# Mutating a minibinder against RWD domain-containing protein 2B

The target was RWD domain-containing protein 2B from Auxenochlorella protothecoides.

Target sequence: MCCRLFWFHHIKSLTKRKVIVQEAKNLEVYPLRIGGFSKPGFPGVIVAEGSLAALEGYTATLRALRWSAMAVRGEEAGGLTRRLPLPLREVAGEGMGELASLCRGAGVEALFLSALKLPTV

Starting binder sequence: NELSKELSKYSPKQAMKLVRAVMRLAKKAAKNILSFSVRTFEELVEISRQTKKVSKSKKVRKAAKKAEKMAKKLLKKSKKLRSQ

Co-folded model of the target and the binder:
């Protein structure tokens, strides 16, 4: 089980927001399953969890879209158990606080903070 | 083997959905092999092989054999390209 954090300058396009969710649903079968959260707005952030094969395919689909900027800012390999909900869903709102709270509750706060270069306090 | 144990519980519909997802990933990787890790191709081969091994559906086994063949071809090509 692997986890990736994607950073985007922004995520605003409804078409792109649909791709983010739909591509995770297209892989919604064990052992591929993609779970996690997507935060639209400025910045855009996706925290995705799944098999390495599924995540690399997911990453390739996202990179094929046109973005102002996109980067994989953090990764955790070899996770023991699934921590992020299935399927990947878009969070309500564009606030980083809600995403941070969800990541803390799921046990991926360290990845979230380090990948986004946020203080640990 | 935890993969084969879980896959043996699959209905033919679930197993076919999995094989189709493997084929989708393999076809995507074929467009840009070096953007995918060797480990990804190893995972696709293993998923396909185990699905073929445990499925009671002839249709699923045939589709899984095709997926395994494609994933193995990509795995071999990936290793060759990286060794250059």
């Amino acid at each position: 089980m692997c986890c990736r954090l994607f950073w985007f300058h922004h995520i605003k396009s409804l078409t792109k927001r649909k791709v983010i969710v739909q591509e995770a649903k297209n892989l919604e079968v064990y052992p591929l399953r993609i779970g996690g959260f997507s935060k639209p707005g400025f910045p855009g952030v996706i925290v995705a969890e799944g098999s390495l094969a599924a995540l690399e395919g997911y990453t390739a689909t996202l990179r094929a879209l046109r973005w102002s900027a996109m980067a994989v800012r953090g990764e955790e390999a070899g996770g023991l158990t699934r921590r992020l909900p299935l399927p990947l869903r878009e969070v309500a709102g564009e606030g980083m606080g809600e995403l941070a709270s969800l990541c803390r509750g799921a046990g991926v706060e360290a990845l979230f903070l380090s990948a986004l270069k946020l203080p640990t306090v | 083997n935890e993969l084969s144990k879980e896959l043996s519980k699959y209905s033919p519909k679930q197993a076919m959905k999995l094989v189709r997802a493997v084929m989708r990933l393999a076809k995507k990787a074929a467009k840009n092999i070096l953007s995918f890790s060797v480990r990804t191709f190893e995972e696709l081969v293993e998923i396909s092989r185990q699905t073929k091994k445990v499925s009671k559906s002839k249709k699923v086994r045939k589709a899984a054999k095709k997926a395994e063949k494609m994933a193995k071809k990509l795995l071999k090509k990936s290793k060759k390209l990286r060794s250059q």

Every structure and binding effect described here was computed rather than measured.

## Arg39→Phe and Thr40→Tyr

With Arg39→Phe and Thr40→Tyr in the binder's third helix, the design came out far behind the starting baseline in the prediction. Arg39 had rested against target Leu52, while Thr40 had touched target Ala53 and hydrogen-bonded to target Glu56. The mutant had no reliable placement, so crowding by the rings was only a possible explanation. Neither mutation was kept.

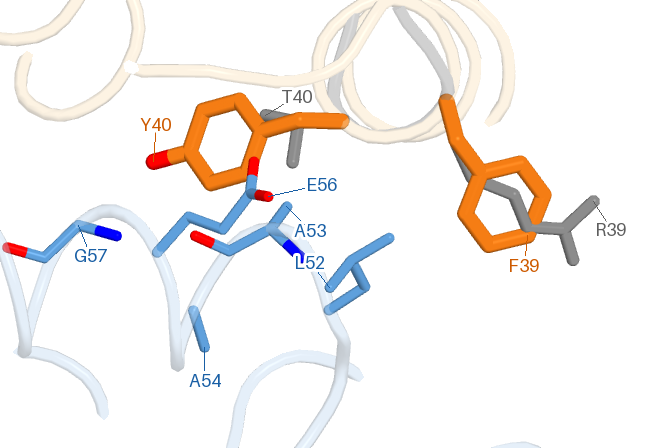
Thr40→Tyr and Arg39→Phe overlaid on the earlier pose, with old side chains gray, new ones orange, and target residues including Leu52, Ala53 and Glu56 blue. These views use one predicted model apiece and draw its polar contacts as dashes; a bond that most other predictions lack is treated as absent in the text.

## Arg24→Phe, Leu25→Ile and Glu43→Val

Computed binding went down sharply with Arg24→Phe and Leu25→Ile in the second helix and Glu43→Val in the third. The model found no dependable arrangement. Phenylalanine could not reproduce Arg24's salt bridge to target Glu23, nor valine Glu43's hydrogen bond to the target Ala53 backbone, and isoleucine reshaped a side chain that had met target Leu27 and Leu32. The baseline stood.

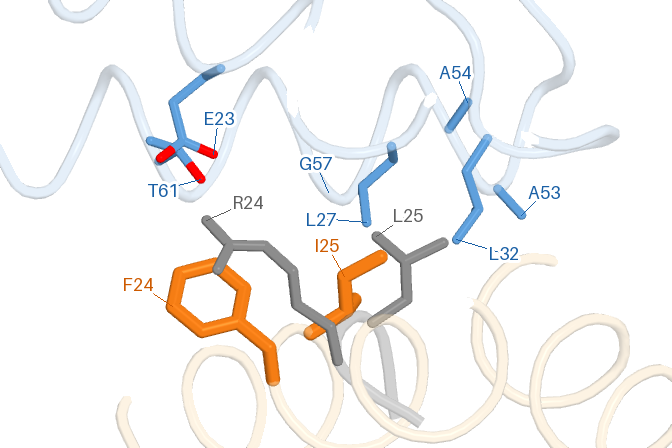
Leu25→Ile and Arg24→Phe near target Glu23, Leu27 and Leu32.

## Glu6→Phe and Leu25→Tyr

Glu6→Phe in the first helix, paired with Leu25→Tyr, made the design much less likely to bind, by the model, and was discarded. Glu6 had lain against target Tyr30. Tyrosine may have been too bulky for Leu25's place beside target Leu27 and Leu32, though the complex was too uncertain to show this.

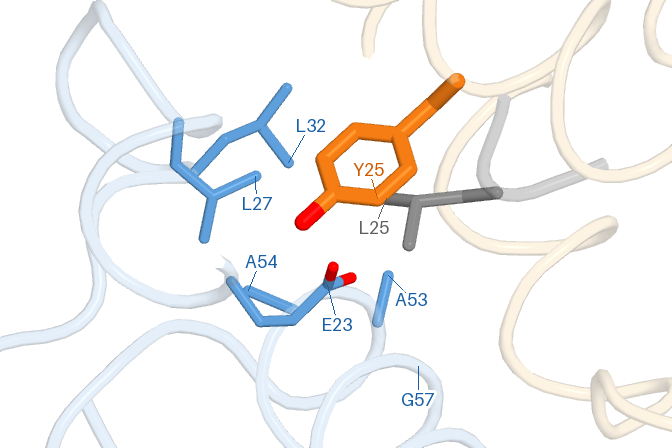
Leu25→Tyr near target Leu27, Leu32 and Ala54.

## Lys28→Arg and Thr40→Phe

Lys28→Arg in the second helix and Thr40→Phe were together predicted to destabilize the complex greatly. Arginine preserved lysine's polar links to target Glu23, Gly57 and Thr61 but lost its packing against target Gly57 and Ala60. Phe40 touched target Ala53 and Glu56 without threonine's hydrogen bond, and binder Phe36 lost contact with target Gly57. Both mutations were dropped.

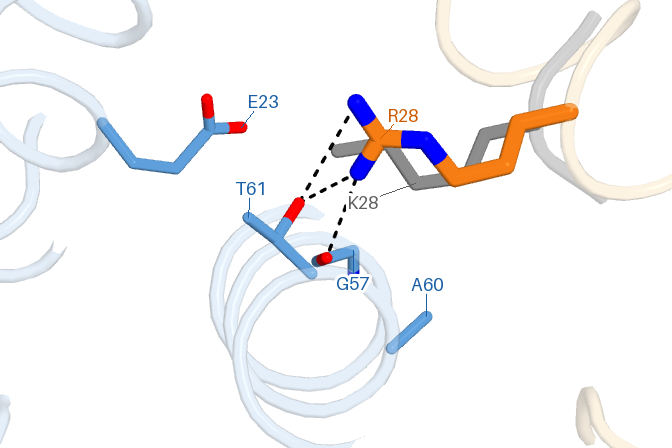
Lys28→Arg with target Glu23, Gly57, Ala60 and Thr61.

## Ser35→Gly and Thr40→Ser

The design combining Ser35→Gly, in the loop before the third helix, with Thr40→Ser came out ahead in the prediction and became the baseline. Ser40 retained the hydrogen bond to target Glu56 and added one to the target Ala53 backbone. Gly35 grazed Glu56, where Ser35 had made no lasting contact. Binder Leu25 gained target Ala54, while binder Phe36 lost target Ala60. A smaller hydroxyl-bearing residue may have fitted better, but glycine's flexibility could also have contributed.

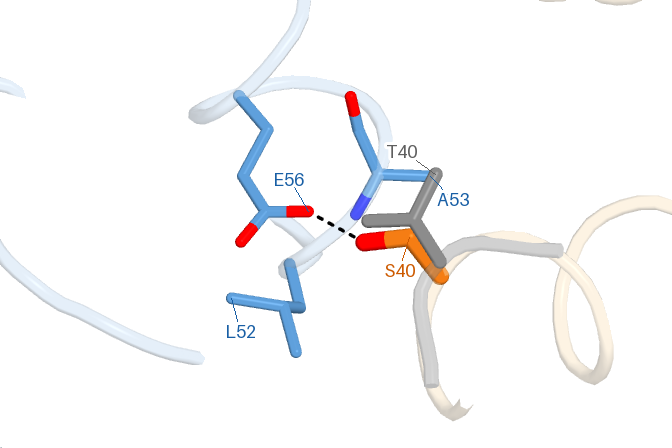
Thr40→Ser beside target Leu52, Ala53 and Glu56.

## Phe36→Glu and Glu43→Arg

Phe36→Glu in that loop, together with Glu43→Arg, sent computed binding far down, and the baseline was retained. Phe36 had covered target Glu56 and Gly57, and Glu43 had hydrogen-bonded to target Ser51 and the Ala53 backbone. No trustworthy complex emerged. Plausibly, the new glutamate repelled Glu56, and arginine could not replace a hydrogen-bond acceptor.

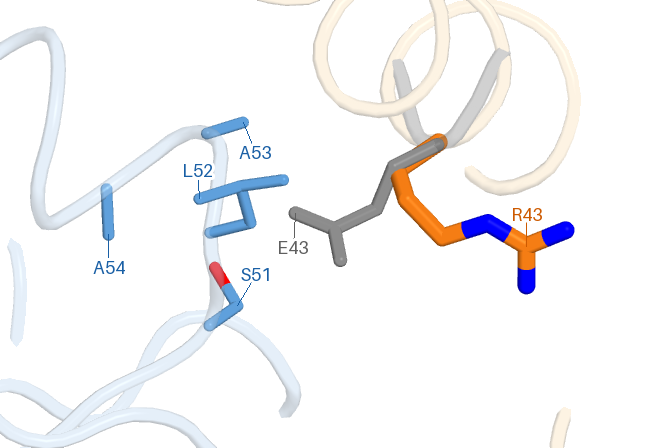
Glu43→Arg overlaid on the earlier pose, near target Ser51, Leu52 and Ala53.

## Leu3→Val, Leu18→Met and Leu44→Lys

Leu3→Val, Leu18→Met and Leu44→Lys, one in each helix, left the design far behind in the prediction. Leu3 had contacted target Tyr30 and Pro31, Leu18 target Val29, Pro31 and Leu32, and Leu44 target Ala53. Reshaping this hydrophobic surface and adding a charge may have spoiled the fit, but the mutant could not be placed reliably. All three leucines stayed.

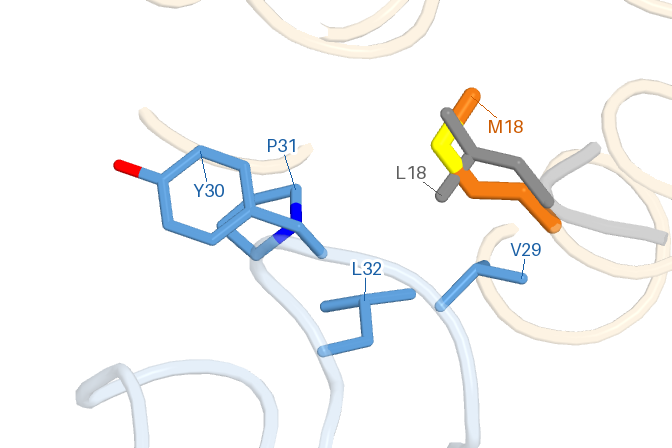
Leu18→Met beside the target loop from Val29 to Leu32.

## Lys17→Glu, Leu18→Tyr and Leu25→Ile

By the model, a binder with Lys17→Glu, Leu18→Tyr and Leu25→Ile in its second helix was much less likely to bind. Position 17 remained marginal, and Tyr18 added target Tyr30 to leucine's contacts. However, Ile25 no longer reached target Ala54 or Gly57, and binder Leu3 and Ile47 lost target Pro31, suggesting that the fit had shifted. The design was set aside.

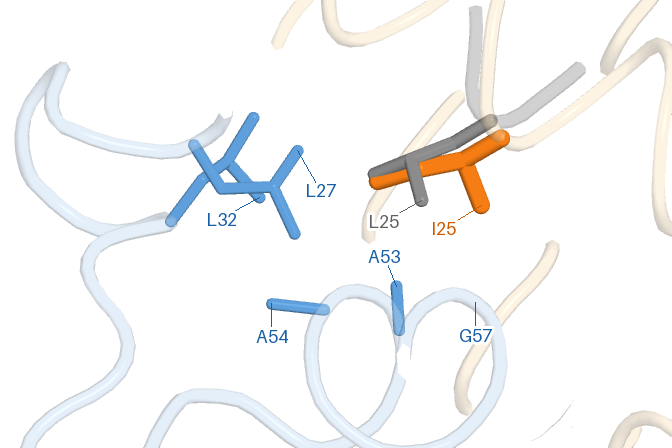
Leu25→Ile among target Leu27, Leu32, Ala53, Ala54 and Gly57.

## Lys28→Arg and Phe36→Tyr

Combining Lys28→Arg with Phe36→Tyr was predicted to destabilize the complex severely. Arg28 exchanged lysine's contacts with target Gly57 and Thr61 for a salt bridge to target Glu23, and Tyr36 kept phenylalanine's partners. Although the third helix gained some packing, binder Leu3 lost target Tyr30 and Pro31, and binder Leu25 lost target Ala54. Those losses may have outweighed the gains. The baseline held.

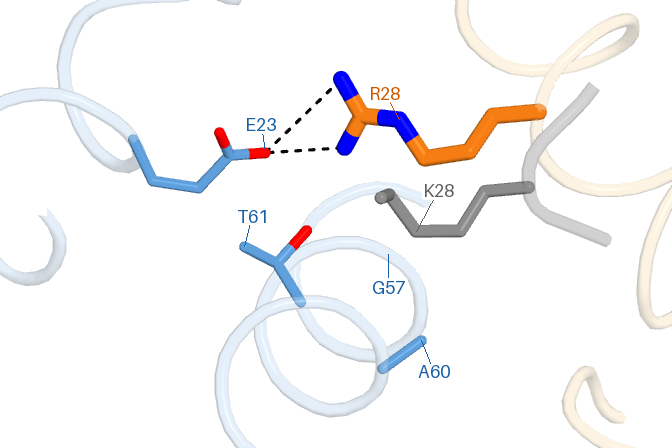
Lys28→Arg near target Glu23, Gly57 and Thr61.

## Lys28→Leu and Phe36→Tyr

Computed binding fell steeply when Lys28→Leu accompanied Phe36→Tyr, and neither was kept. Leu28 made no persistent target contact, while Tyr36 still lay against target Glu56 and Gly57. Binder Leu3 again disengaged, and binder Ser40 lost its bond to the target Ala53 backbone. Tyrosine was common to this design and the previous one, but was never tested alone.

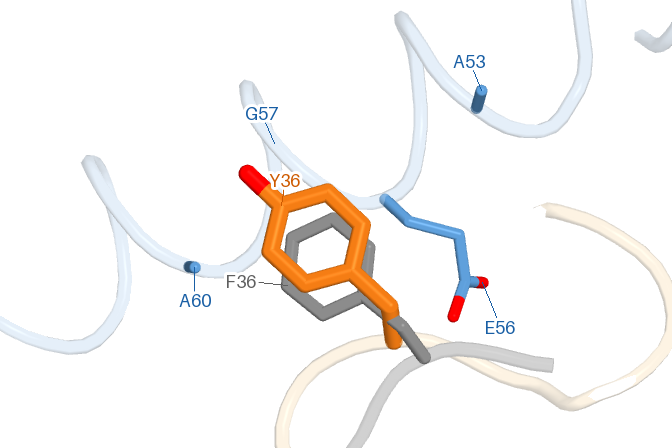
Phe36→Tyr beside target Glu56, Gly57 and Ala60.

## Phe36→Lys and Ser37→Asn

The loop mutations Phe36→Lys and Ser37→Asn put the design far behind in the prediction. Lys36 lost the ring's target contacts. Ser37 had held target Glu56 through both backbone and side chain, whereas Asn37 only brushed it, and binder Ser40 also lost its bond there. Dismantling this network probably explained much of the decline. The baseline loop was retained.

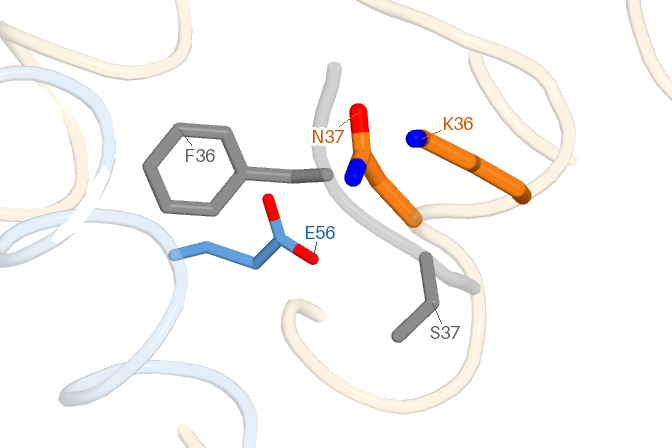
Phe36→Lys and Ser37→Asn near target Glu56, with the old binder overlaid on the new pose.

## Glu6→Asn and Arg24→Tyr

Glu6→Asn and Arg24→Tyr were predicted to stabilize the complex, and both entered the baseline. Asn6 kept glutamate's contact with target Tyr30 and added a hydrogen bond. Tyr24 replaced the salt bridge to target Glu23 with a hydrogen bond and packing, a combination suited to a hydroxyl-bearing ring. Binder Leu7 also gained target Tyr30, and binder Phe36 regained target Ala60. Either mutation could have driven the improvement.

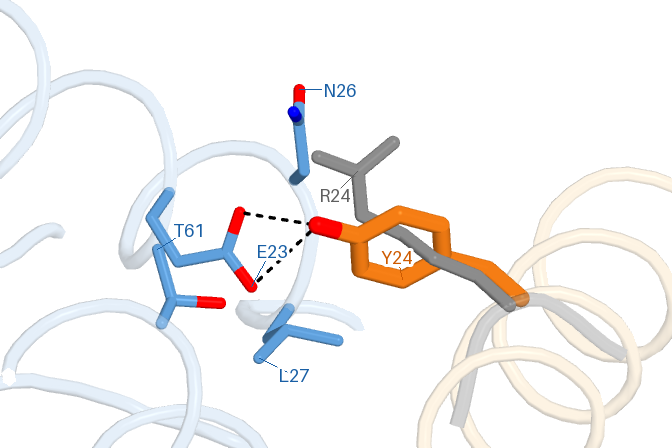
Arg24→Tyr near target Glu23, Asn26 and Leu27.

## Ala26→Leu and Ser48→Ala

Ala26→Leu in the second helix and Ser48→Ala in the third left computed binding about level. Neither position engaged the target steadily before or after, which probably explained the tolerance, although binder Phe36 and Glu43 lost some packing. The mutations were not carried forward.

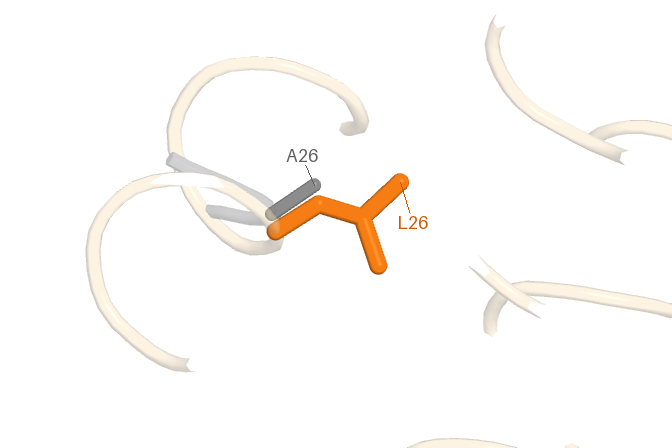
Ala26→Leu, with no target residue close enough to be drawn.

## Leu7→Ala and Tyr24→Phe

With Leu7→Ala in the first helix and Tyr24→Phe, the design was far less likely to bind, by the model. Ala7 no longer reached target Tyr30, and binder Leu3 and Asn6 lost interactions with that ring too. Phe24 leaned on target Leu27 but lacked the hydroxyl that had bonded to target Glu23. New contacts elsewhere apparently did not compensate, and the baseline stood.

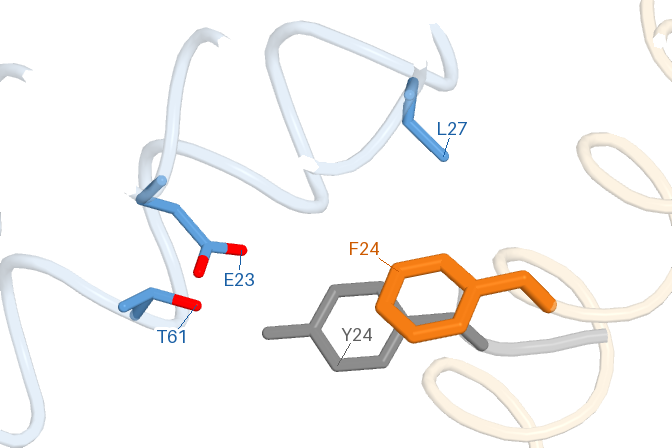
Tyr24→Phe with target Glu23, Leu27 and Thr61.

## Tyr10→Met and Ser48→Ala

Tyr10→Met, in the loop after the first helix, and Ser48→Ala roughly tied with the baseline in the prediction and were not adopted. Tyr10 had lain against target Val29 and Tyr30 and hydrogen-bonded to the latter's backbone; Met10 merely skimmed them. Binder Lys17 and Leu18 gained contacts with those residues, perhaps offsetting the loss. Position 48 remained outside the interface.

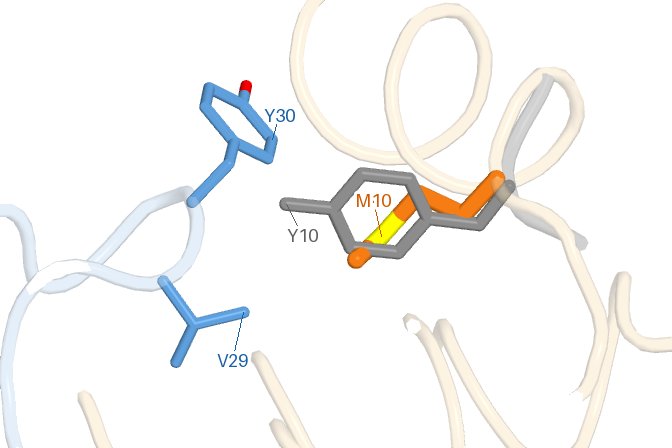
Tyr10→Met beside target Val29 and Tyr30.

## Glu2→Phe and Glu43→Arg

Glu2→Phe in the first helix and Glu43→Arg lowered computed binding greatly and were rejected. Position 2 only grazed target Tyr30 in either form. Glu43 had hydrogen-bonded to target Ser51 and the backbone of target Leu52 and Ala53, whereas Arg43 just brushed target Pro31. Exposed backbone amides at the start of a helix generally favor an acidic partner, a likely reason that arginine fitted poorly.

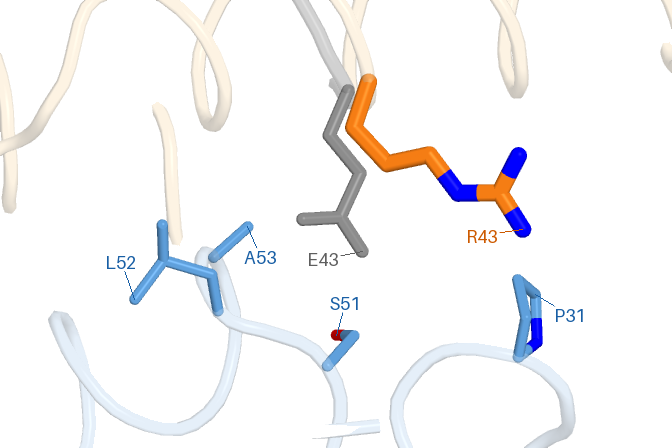
Glu43→Arg near target Pro31, Ser51, Leu52 and Ala53.

## Leu3→Trp and Tyr10→His

The design carrying Leu3→Trp and Tyr10→His was about as likely to bind, by the model, and the baseline remained. Trp3 preserved leucine's contacts with target Tyr30 and Pro31. His10 touched target Tyr30 but lost the backbone bond and target Val29. Binder Lys17 may have compensated by engaging Val29 and the target Glu28 backbone.

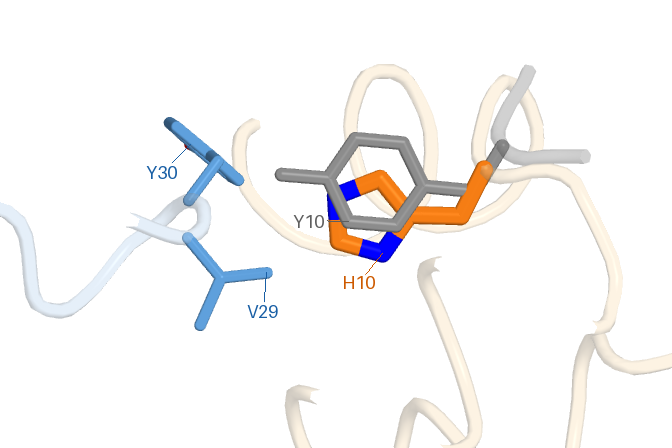
Tyr10→His beside target Val29 and Tyr30.

## Tyr10→Gln, Ala21→Lys and Lys28→Ile

Computed binding went up with Tyr10→Gln and the second-helix mutations Ala21→Lys and Lys28→Ile, and all were kept. Gln10 gave up the ring's packing but preserved the bond to the target Tyr30 backbone. Where Ala21 had scarcely reached the target, the longer Lys21 lay along target Asn26 and Val29, hydrogen-bonding to Asn26's side chain and backbone. Binder Tyr24 also bonded to Asn26, and binder Lys17 to the target Glu28 backbone. Ile28 lost the bond to target Thr61 and made only glancing contact. The network around Asn26 plausibly outweighed the losses, although no mutation was isolated.

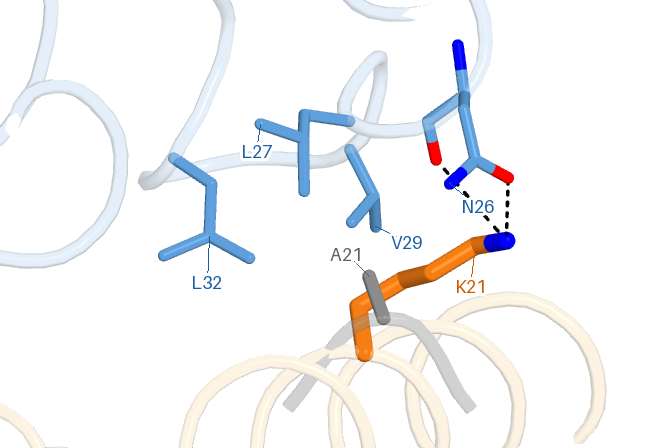
Ala21→Lys near target Asn26, Leu27, Val29 and Leu32.

## The combined mutations

The best design carried Glu6→Asn, Tyr10→Gln, Ala21→Lys, Arg24→Tyr, Lys28→Ile, Ser35→Gly and Thr40→Ser. It came out far ahead of the start in the prediction, with a confidently modelled interface.

Final binder sequence: NELSKNLSKQSPKQAMKLVRKVMYLAKIAAKNILGFSVRSFEELVEISRQTKKVSKSKKVRKAAKKAEKMAKKLLKKSKKLRSQ

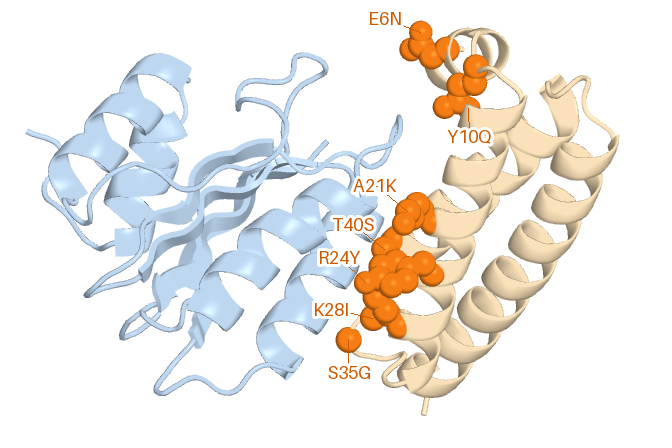
The final complex, with the target pale blue, the binder pale orange, and side chains that differ from the start as orange spheres.

The predictions favored a hydrophobic center: binder Leu3, Leu7, Leu18 and Ile47 along the target loop from Val29 to Leu32, Leu25 against target Leu27 and Leu32, and Leu44 against target Ala53. Nearby, binder Phe36 covered target Glu56 and Gly57, next to a flexible Gly35.

Around this center, they favored hydrogen-bonding side chains: Asn6 for target Tyr30, a long Lys21 and a hydroxyl-bearing Tyr24 for the target's Glu23 and Asn26 patch, small Ser37 and Ser40 for target Glu56, and acidic Glu43 for target Ser51 through Ala53. Binder position 10 accepted varied side chains, positions 26 and 48 seemed to matter little, and lysine at 28 was dispensable in the final combination.

The predictions argued against aromatic residues at binder position 40, phenylalanine at 24, arginine at 28, and the tested replacements of Leu18, Leu25, Phe36 and Glu43. Because mutations always came in groups, each of these preferences remained an inference.